Designing an antibody Fv against a PemK/MazF family toxin

The target is a bacterial PemK/MazF family toxin from a type II toxin-antitoxin system: MTNYNPGDIVLAPFPFSDLKTKKLRPVLVLANIVFDKKRRLYPVAMVTSQIDSGFIEGDTLLEDWEKSGLLYPSKVRLGKLVTIEHEIIVKKIGTLSSNDSINISRSLKKIFQSWL

The starting binder is an antibody Fv: VH: EVQLVESGGGLVQPGGSLRLSCAASGFTFRNYWMSWVRQAPGKGLEWVANIGPSGSYTYYLDSLKGRFTISRDNAKNSLYLQMNSLRAEDTAVYYCARTFDDYEEEEPPWGQGTLVTVSS VL: DIQMTQSPSSLSASVGDRVTITCRASQGNSQGDAWYQQKPGKAPKLLLYATSYLQSGVPSRFSGSGSGTDFTLTISSLQPEDFATYYCQQIYGGLITFGQGTKVEIK

Predicted starting complex, target first:
């Protein structure tokens, strides 16, 4: 059983506004948190191809989206976070490039600067 | 209600030009990728072009590059296809469609199509 | 460009039959394929995405499977309303490709 790592892009069910309908969508794994010896938690951020859907703090364009397994030009919305368990992740579709990882790291530091 | 309505089809001679339009309503048009898809009589579906929400990203079927141009006007909620140097094999029904992506709960809408006939 | 090859081109089946349609892509993407249904004179309707996930409102008799470049659509018990042409689809770097279609006819 392979664990997921920070920087992985995976497909997972993500709730829509009606809270009853879930659809598979790409999400970015931000961390791998050991819950106990057998279970892991993954804080994830929303990935979206709606790159002109308005700015919120933490939105980060992915320059190498295609190499990361995404189908369209995309951004990560670091203001849209959810923690998920390993078992609901359907599969890994790619990994951030080094350049995109640097940009994500900068955006995370800015968002959480009051705690760091 | 979500609607996509194509217009601008018709009969044109080989070598001619046509501009297709698609009027969108019932959704926030500027947020979505949009596509043109065509279907020749009795034939299968063929994707023609895809355009990003701002219009800055465009993708084309390789064989149509240089002849066809997709564009959009977000202020008018309109999608366009400029078709130049038309050939008989371009004869098809042309559909306007919201491009499928993984973020949508609803079925991506399609228009009813507009017929383009390229014939002498 | 990417090529999608469907098999068979057409088939005839009776109500209640299990129907299987296959699709092979010239290269895979990491997210799999989609399947569309088109009835005469109508725009296509999305059935499945990400290989095996049903679009909202699609009956559970439709299912999908596959990996890499090989994909399958299955109708477990064919109904009269399932007479249609079926298309597989893939997306690669903003480019979209359909298979050539499979016509399903009722005997």
């Amino acid at each position: 059983m392979t664990n997921y790592n920070p920087g992985d892009i995976v497909l997972a069910p993500f709730p829509f506004s009606d809270l009853k309908t879930k659809k598979l969508r790409p999400v970015l794994v931000l961390a791998n948190i050991v819950f106990d010896k057998k279970r892991r938690l993954y804080p994830v951020a929303m990935v979206t191809s709606q790159i002109d859907s308005g700015f919120i703090e933490g939105d980060t364009l992915l320059e190498d989206w295609e190499k990361s397994g995404l189908l369209y030009p995309s951004k990560v919305r670091l203001g849209k976070l959810v923690t998920i368990e390993h078992e609901i992740i359907v599969k890994k579709i790619g990994t951030l490039s080094s350049n995109d990882s640097i940009n994500i790291s900068r955006s995370l530091k800015k968002i959480f600067q009051s705690w760091l | 209600e979500v609607q996509l309505v194509e217009s601008g089809g018709g009969l044109v001679q080989p070598g001619g030009s046509l501009r297709l339009s698609c009027a969108a309503s019932g959704f926030t048009f500027r947020n979505y990728w949009m596509s043109w898809v065509r279907q020749a009589p009795g034939k299968g579906l063929e994707w023609v072009a895809n355009i990003g929400p701002s219009g800055s990203y465009t993708y084309y079927l390789d064989s149509l590059k240089g002849r066809f141009t997709i564009s959009r006007d977000n202020a008018k909620n309109s999608l366009y296809l400029q078709m130049n140097s038309l050939r008989a094999e371009d004869t098809a029904v042309y559909y306007c469609a919201r491009t499928f992506d993984d973020y949508e709960e609803e079925e991506p809408p399609w228009g009813q199509g507009t017929l383009v006939t390229v014939s002498s | 460009d990417i090529q999608m090859t469907q098999s068979p081109s057409s088939l005839s089946a009776s109500v209640g039959d299990r129907v299987t349609i296959t699709c092979r892509a010239s290269q895979g993407n990491s997210q799999g394929d989609a399947w569309y249904q088109q009835k005469p004179g109508k725009a296509p309707k999305l059935l499945l995405y990400a290989t095996s996930y049903l679009q909202s409102g699609v009956p559970s008799r439709f299912s999908g499977s596959g990996s890499g470049t090989d994909f399958t659509l299955t109708i477990s018990s064919l109904q009269p309303e399932d007479f249609a042409t079926y298309y597989c689809q893939q997306i690669y770097g903003g480019l979209i490709t359909f298979g050539q279609g499979t016509k399903v006819e009722i005997k």

The site includes the target's loops at S49 to S53 and G69 to P73, along with strand residues such as K23 to P26, K91 and I93. Numbering runs sequentially along each chain, with no antibody scheme. All structures and binding outcomes here come from computation, not from experiment.

1. Q: What does heavy-chain D101T do? In the starting design, this CDR-H3 aspartate hydrogen-bonds to target S49 and rests against Y72. A: Computed binding goes up, and the variant becomes the working design. Threonine keeps both contacts, and its backbone bonds to target K23. Light-chain Y49 gains a bond to the backbone of target L24, while heavy-chain Y103 leaves target R25. A small, neutral, polar side chain seems sufficient here.

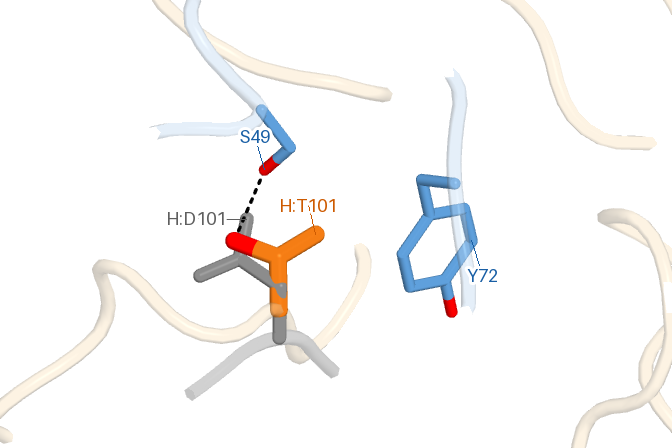
Heavy-chain D101T beside target S49 and Y72, with the old side chain gray, the new one orange and target residues blue. Throughout, dashed lines are the polar contacts of just the one model drawn; the description keeps to bonds found in a majority of the models.

2. Q: How does heavy-chain T101L/Y103N fare? T101 hydrogen-bonds to target K23 and S49 and touches Y72, while its CDR-H3 neighbor Y103 lies against target Q50. A: Predicted affinity is lower, so the working design stands. Leucine touches target S49 and Y72 but makes neither hydrogen bond, and asparagine only grazes target K23. Lost polar bonds, lost aromatic packing or both could be responsible.

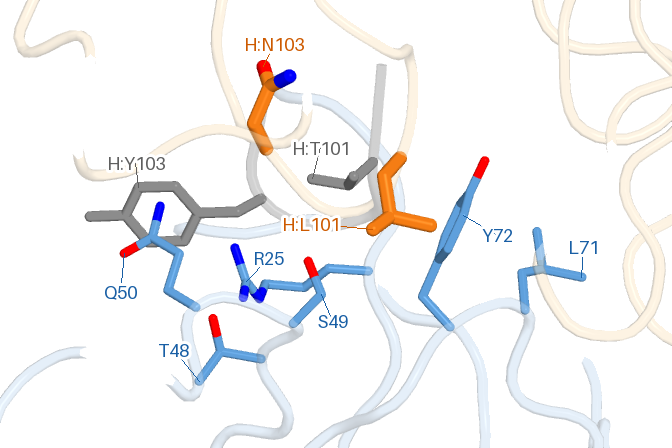
Heavy-chain T101L/Y103N with target R25, S49, Q50 and Y72.

3. Q: What happens with heavy-chain P53D? In the working design, this CDR-H2 proline makes only faint contact with target S49, I51 and D52. A: It brings a predicted gain and is kept. Aspartate sits against target Q50 and hydrogen-bonds to the backbone of I51 and D52. A carboxylate suits exposed backbone NH groups, which probably outweighs both the nearby negative charge of target D52 and a lost bond between light-chain S30 and target G69.

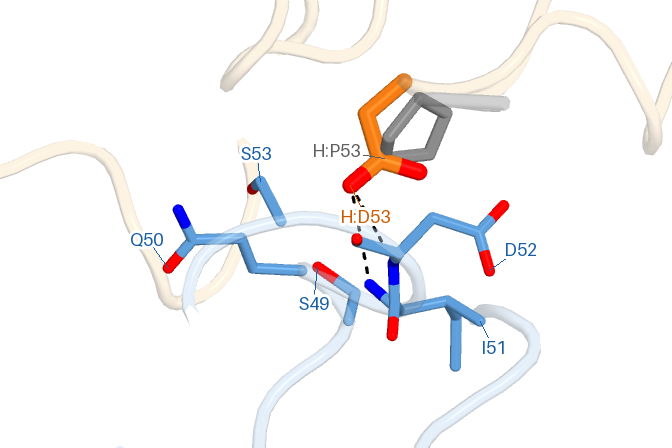
Heavy-chain P53D next to the target loop from S49 to S53.

4. Q: Does heavy-chain G52S make a difference? This CDR-H2 glycine has no consistent contact with the target. A: Computed binding is about the same, and glycine stays. Serine finds no lasting partner either. Heavy-chain Y57 meets target I51 and light-chain S30 regains its bond to target G69, but these shifts bring no clear benefit.

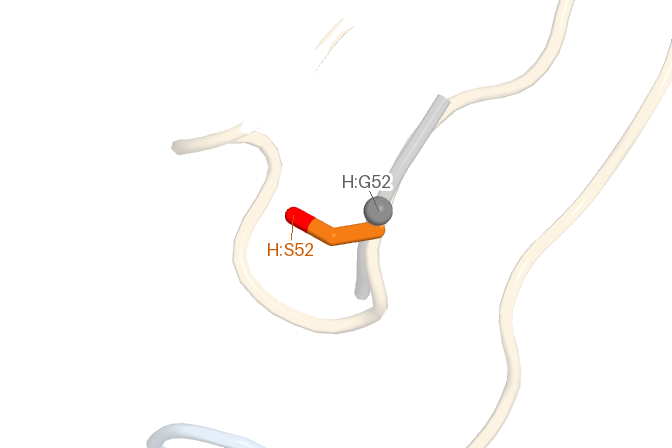
Heavy-chain G52S, with no target residue near enough to draw.

5. Q: What comes of light-chain I96F? The CDR-L3 isoleucine just brushes target Y72. A: The result is a predicted loss, and the variant is dropped. Phenylalanine does pack against target Y72, while heavy-chain S56 bonds to target D52 and heavy-chain Y103 reaches target T48. These added contacts do not explain the loss.

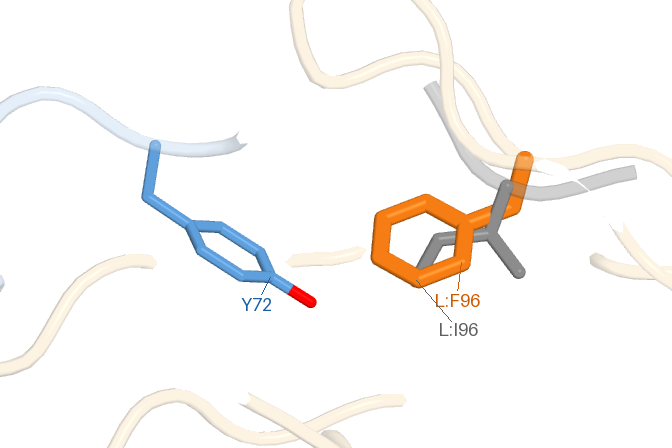
Light-chain I96F beside target Y72.

6. Q: How does the design respond to light-chain G94I? This CDR-L3 glycine shares a backbone-to-backbone hydrogen bond with target L71. A: Computed binding goes down, so glycine remains. Isoleucine leans on target Y72 and the backbone of heavy-chain N31 bonds to target Q50, but the bond to L71 is gone. Glycine may allow a backbone shape that a branched residue cannot easily adopt.

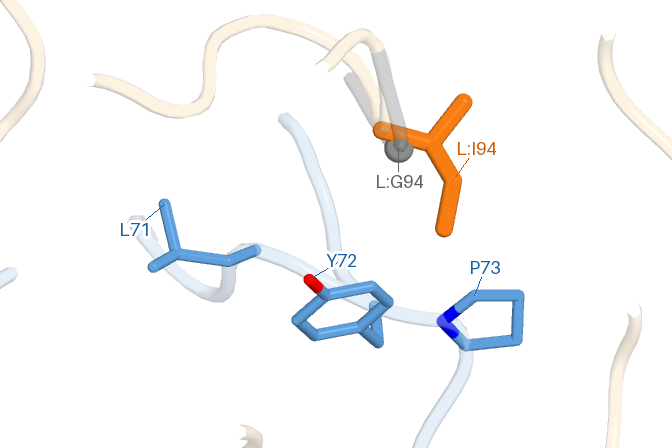
Light-chain G94I with target L71, Y72 and P73.

7. Q: What about heavy-chain S56Y? This CDR-H2 serine has no regular partner on the target. A: Predicted affinity is essentially unchanged, and the substitution is not kept. Heavy-chain N31 gains a backbone bond to target Q50, but the tyrosine itself does not engage the target, so its extra surface seems to go unused.

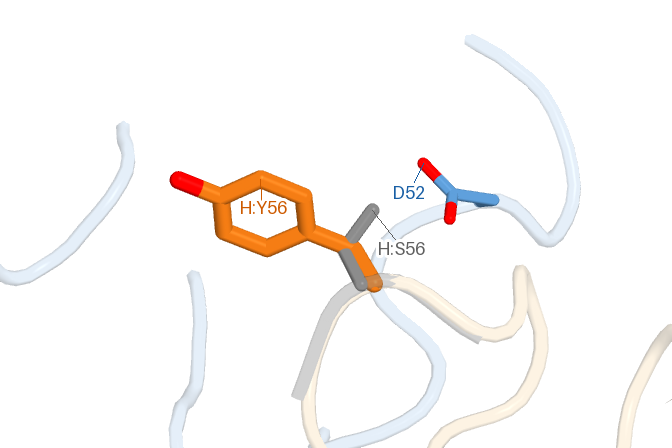
Heavy-chain S56Y near target D52.

8. Q: What does the charge reversal heavy-chain D53K do? The aspartate touches target Q50 and bonds to the backbone of I51 and D52, close to the negative side chain of D52. A: Computed binding goes down sharply, and aspartate stays. The complex cannot be modelled reliably, so lysine's contacts are unknown. Backbone recognition probably matters more here than charge pairing, since a lysine side chain cannot accept those hydrogen bonds.

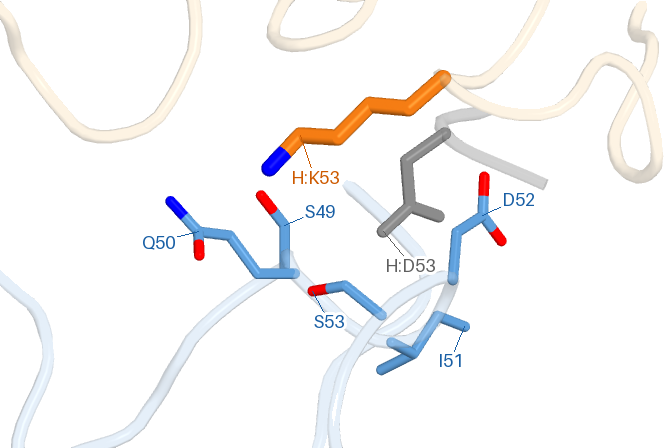
Heavy-chain D53K alongside target S49 to S53.

9. Q: How does light-chain I91L compare? This CDR-L3 isoleucine nestles against target L71 and Y72. A: The predicted loss is large, and the variant is set aside. No dependable binding arrangement emerges, leaving no contacts to interpret. The two side chains are the same size, which suggests that the position of the branch matters.

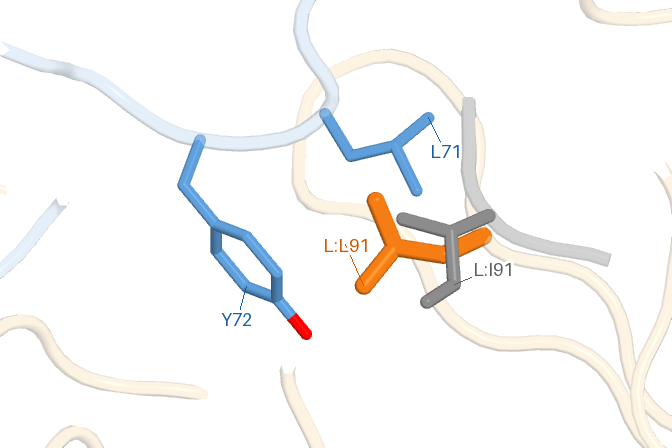
Light-chain I91L with target L71 and Y72.

10. Q: What happens with light-chain N29L/I91L? N29, in CDR-L1, skims target L71, while I91 contacts both L71 and Y72. A: Predicted affinity is far lower than for the working design, and neither substitution is kept. Light-chain L29 has no stable contact, and L91 reaches only target L71. Light-chain S30 loses target I93 and heavy-chain D102 loses its bond to the backbone of target S49, though new bonds form to target G69 and K22. Given its effect alone, I91L is the likely main cause.

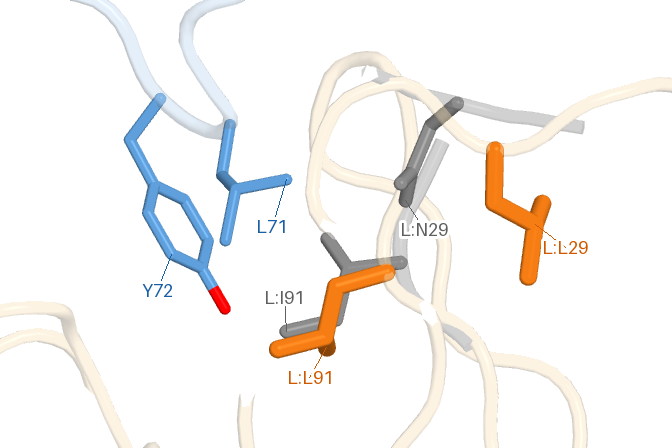
Light-chain N29L/I91L with target L71 and Y72.

11. Q: What is the effect of heavy-chain S54G/light-chain Y53F? The CDR-H2 serine touches and hydrogen-bonds to target D52, and the CDR-L2 tyrosine lies against target L24 and V90. A: Predicted affinity is higher, and both join the working design. Glycine bonds to target D52 through its backbone, and phenylalanine retains target L24. Heavy-chain D53 adds bonds to target S53, and heavy-chain S56 adds one to target D52. Glycine may let CDR-H2 fit more closely, but neither substitution is tested alone, so the credit cannot be assigned.

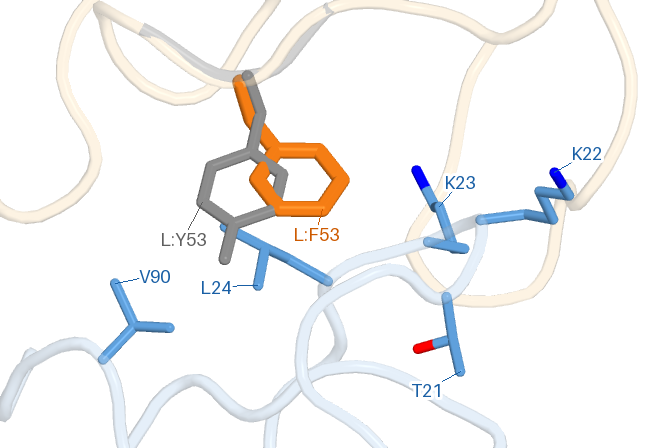
Light-chain Y53F near target K22, K23, L24 and V90.

12. Q: How does light-chain S30I fare? This CDR-L1 serine bonds through its backbone to target K91, touches target I93 and hydrogen-bonds to the I93 backbone. A: Computed binding goes down, and serine is retained. Isoleucine keeps the K91 bond and the packing but loses the bond to I93, probably for want of a hydroxyl. Light-chain Y49 also loses its bond to target L24, and new contacts from heavy-chain N31 to target Q50 and S53 apparently do not compensate.

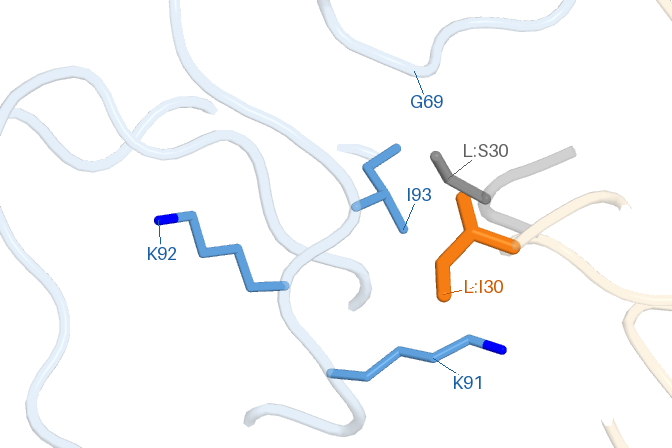
Light-chain S30I with target G69, K91, K92 and I93.

13. Q: What does heavy-chain G52S do in the current working design? The glycine still has no consistent target contact. A: This time there is a predicted gain, and serine is carried forward. It hydrogen-bonds to target D52, and the backbone of heavy-chain D102 gains a bond to target R25. The same substitution is neutral in variant 4, so context matters. Nearby heavy-chain S54G plausibly helps bring the hydroxyl within reach.

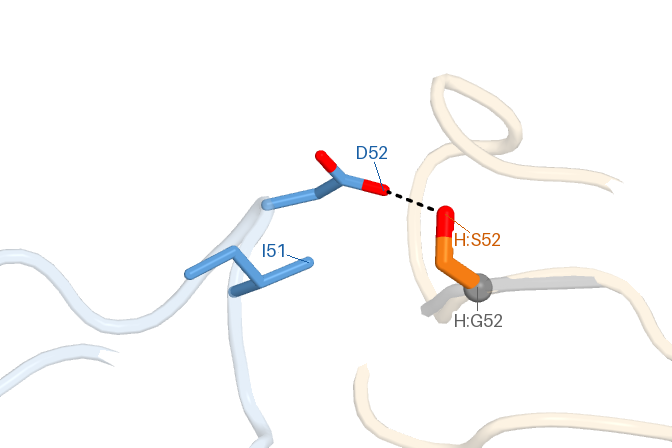
Heavy-chain G52S beside target I51 and D52.

14. Q: What does light-chain I96F do in the current working design? The isoleucine still makes only glancing contact with target Y72. A: Predicted affinity is again lower, and isoleucine stays. Phenylalanine now has no lasting target contact. Heavy-chain D102 loses its backbone bond to target R25 and its contact with P26, and heavy-chain N31 loses its bond to target S53, although heavy-chain R30, T101 and Y103 gain contacts. The bulky ring may disturb neighboring loops in both settings.

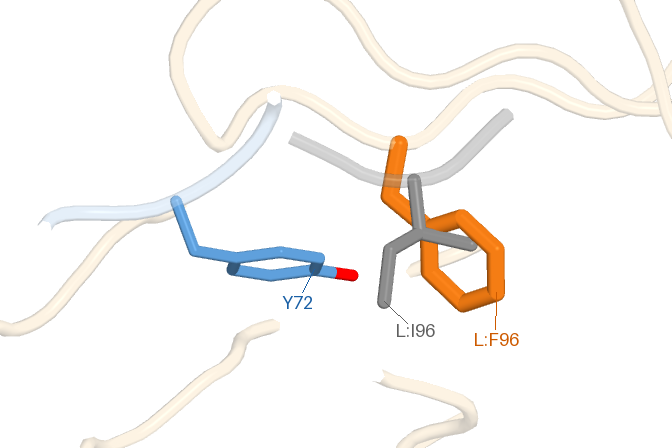
Light-chain I96F near target Y72.

The best design overall is variant 13, carrying heavy-chain G52S/P53D/S54G/D101T and light-chain Y53F. Its predicted affinity is far higher than that of the start, and its interface is modelled with confidence.

Its sequence is: VH: EVQLVESGGGLVQPGGSLRLSCAASGFTFRNYWMSWVRQAPGKGLEWVANISDGGSYTYYLDSLKGRFTISRDNAKNSLYLQMNSLRAEDTAVYYCARTFTDYEEEEPPWGQGTLVTVSS VL: DIQMTQSPSSLSASVGDRVTITCRASQGNSQGDAWYQQKPGKAPKLLLYATSFLQSGVPSRFSGSGSGTDFTLTISSLQPEDFATYYCQQIYGGLITFGQGTKVEIK

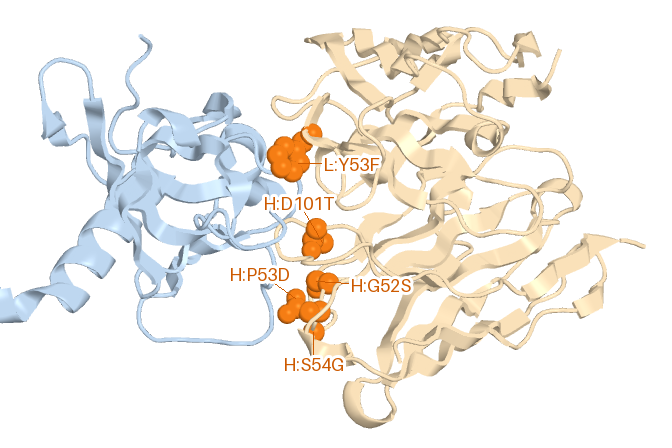
The whole final complex, with the target pale blue, the binder pale orange and side chains that differ from the start as orange spheres.

What does this target want from a binder? Along the target's S49 to S53 loop, the predictions favor small hydrogen-bonding residues in CDR-H2. Heavy-chain D53 engages the loop's backbone, while heavy-chain S52, G54, G55 and S56 all bond to target D52. In CDR-H3, they favor threonine at heavy-chain 101, beside a D102 that forms a salt bridge with target R25.

Around target L71, Y72 and P73, the predictions favor closely fitted nonpolar contacts, supplied by heavy-chain W33, Y57 and Y59 and light-chain I91. Light-chain F53 lays a ring against target L24, while light-chain G94 and S30 hydrogen-bond to the backbone of target L71 and I93, respectively. The predictions argue against lysine at heavy-chain 53, leucine at light-chain 91, phenylalanine at light-chain 96, and trading a hydrogen bond to the target's backbone for hydrophobic bulk.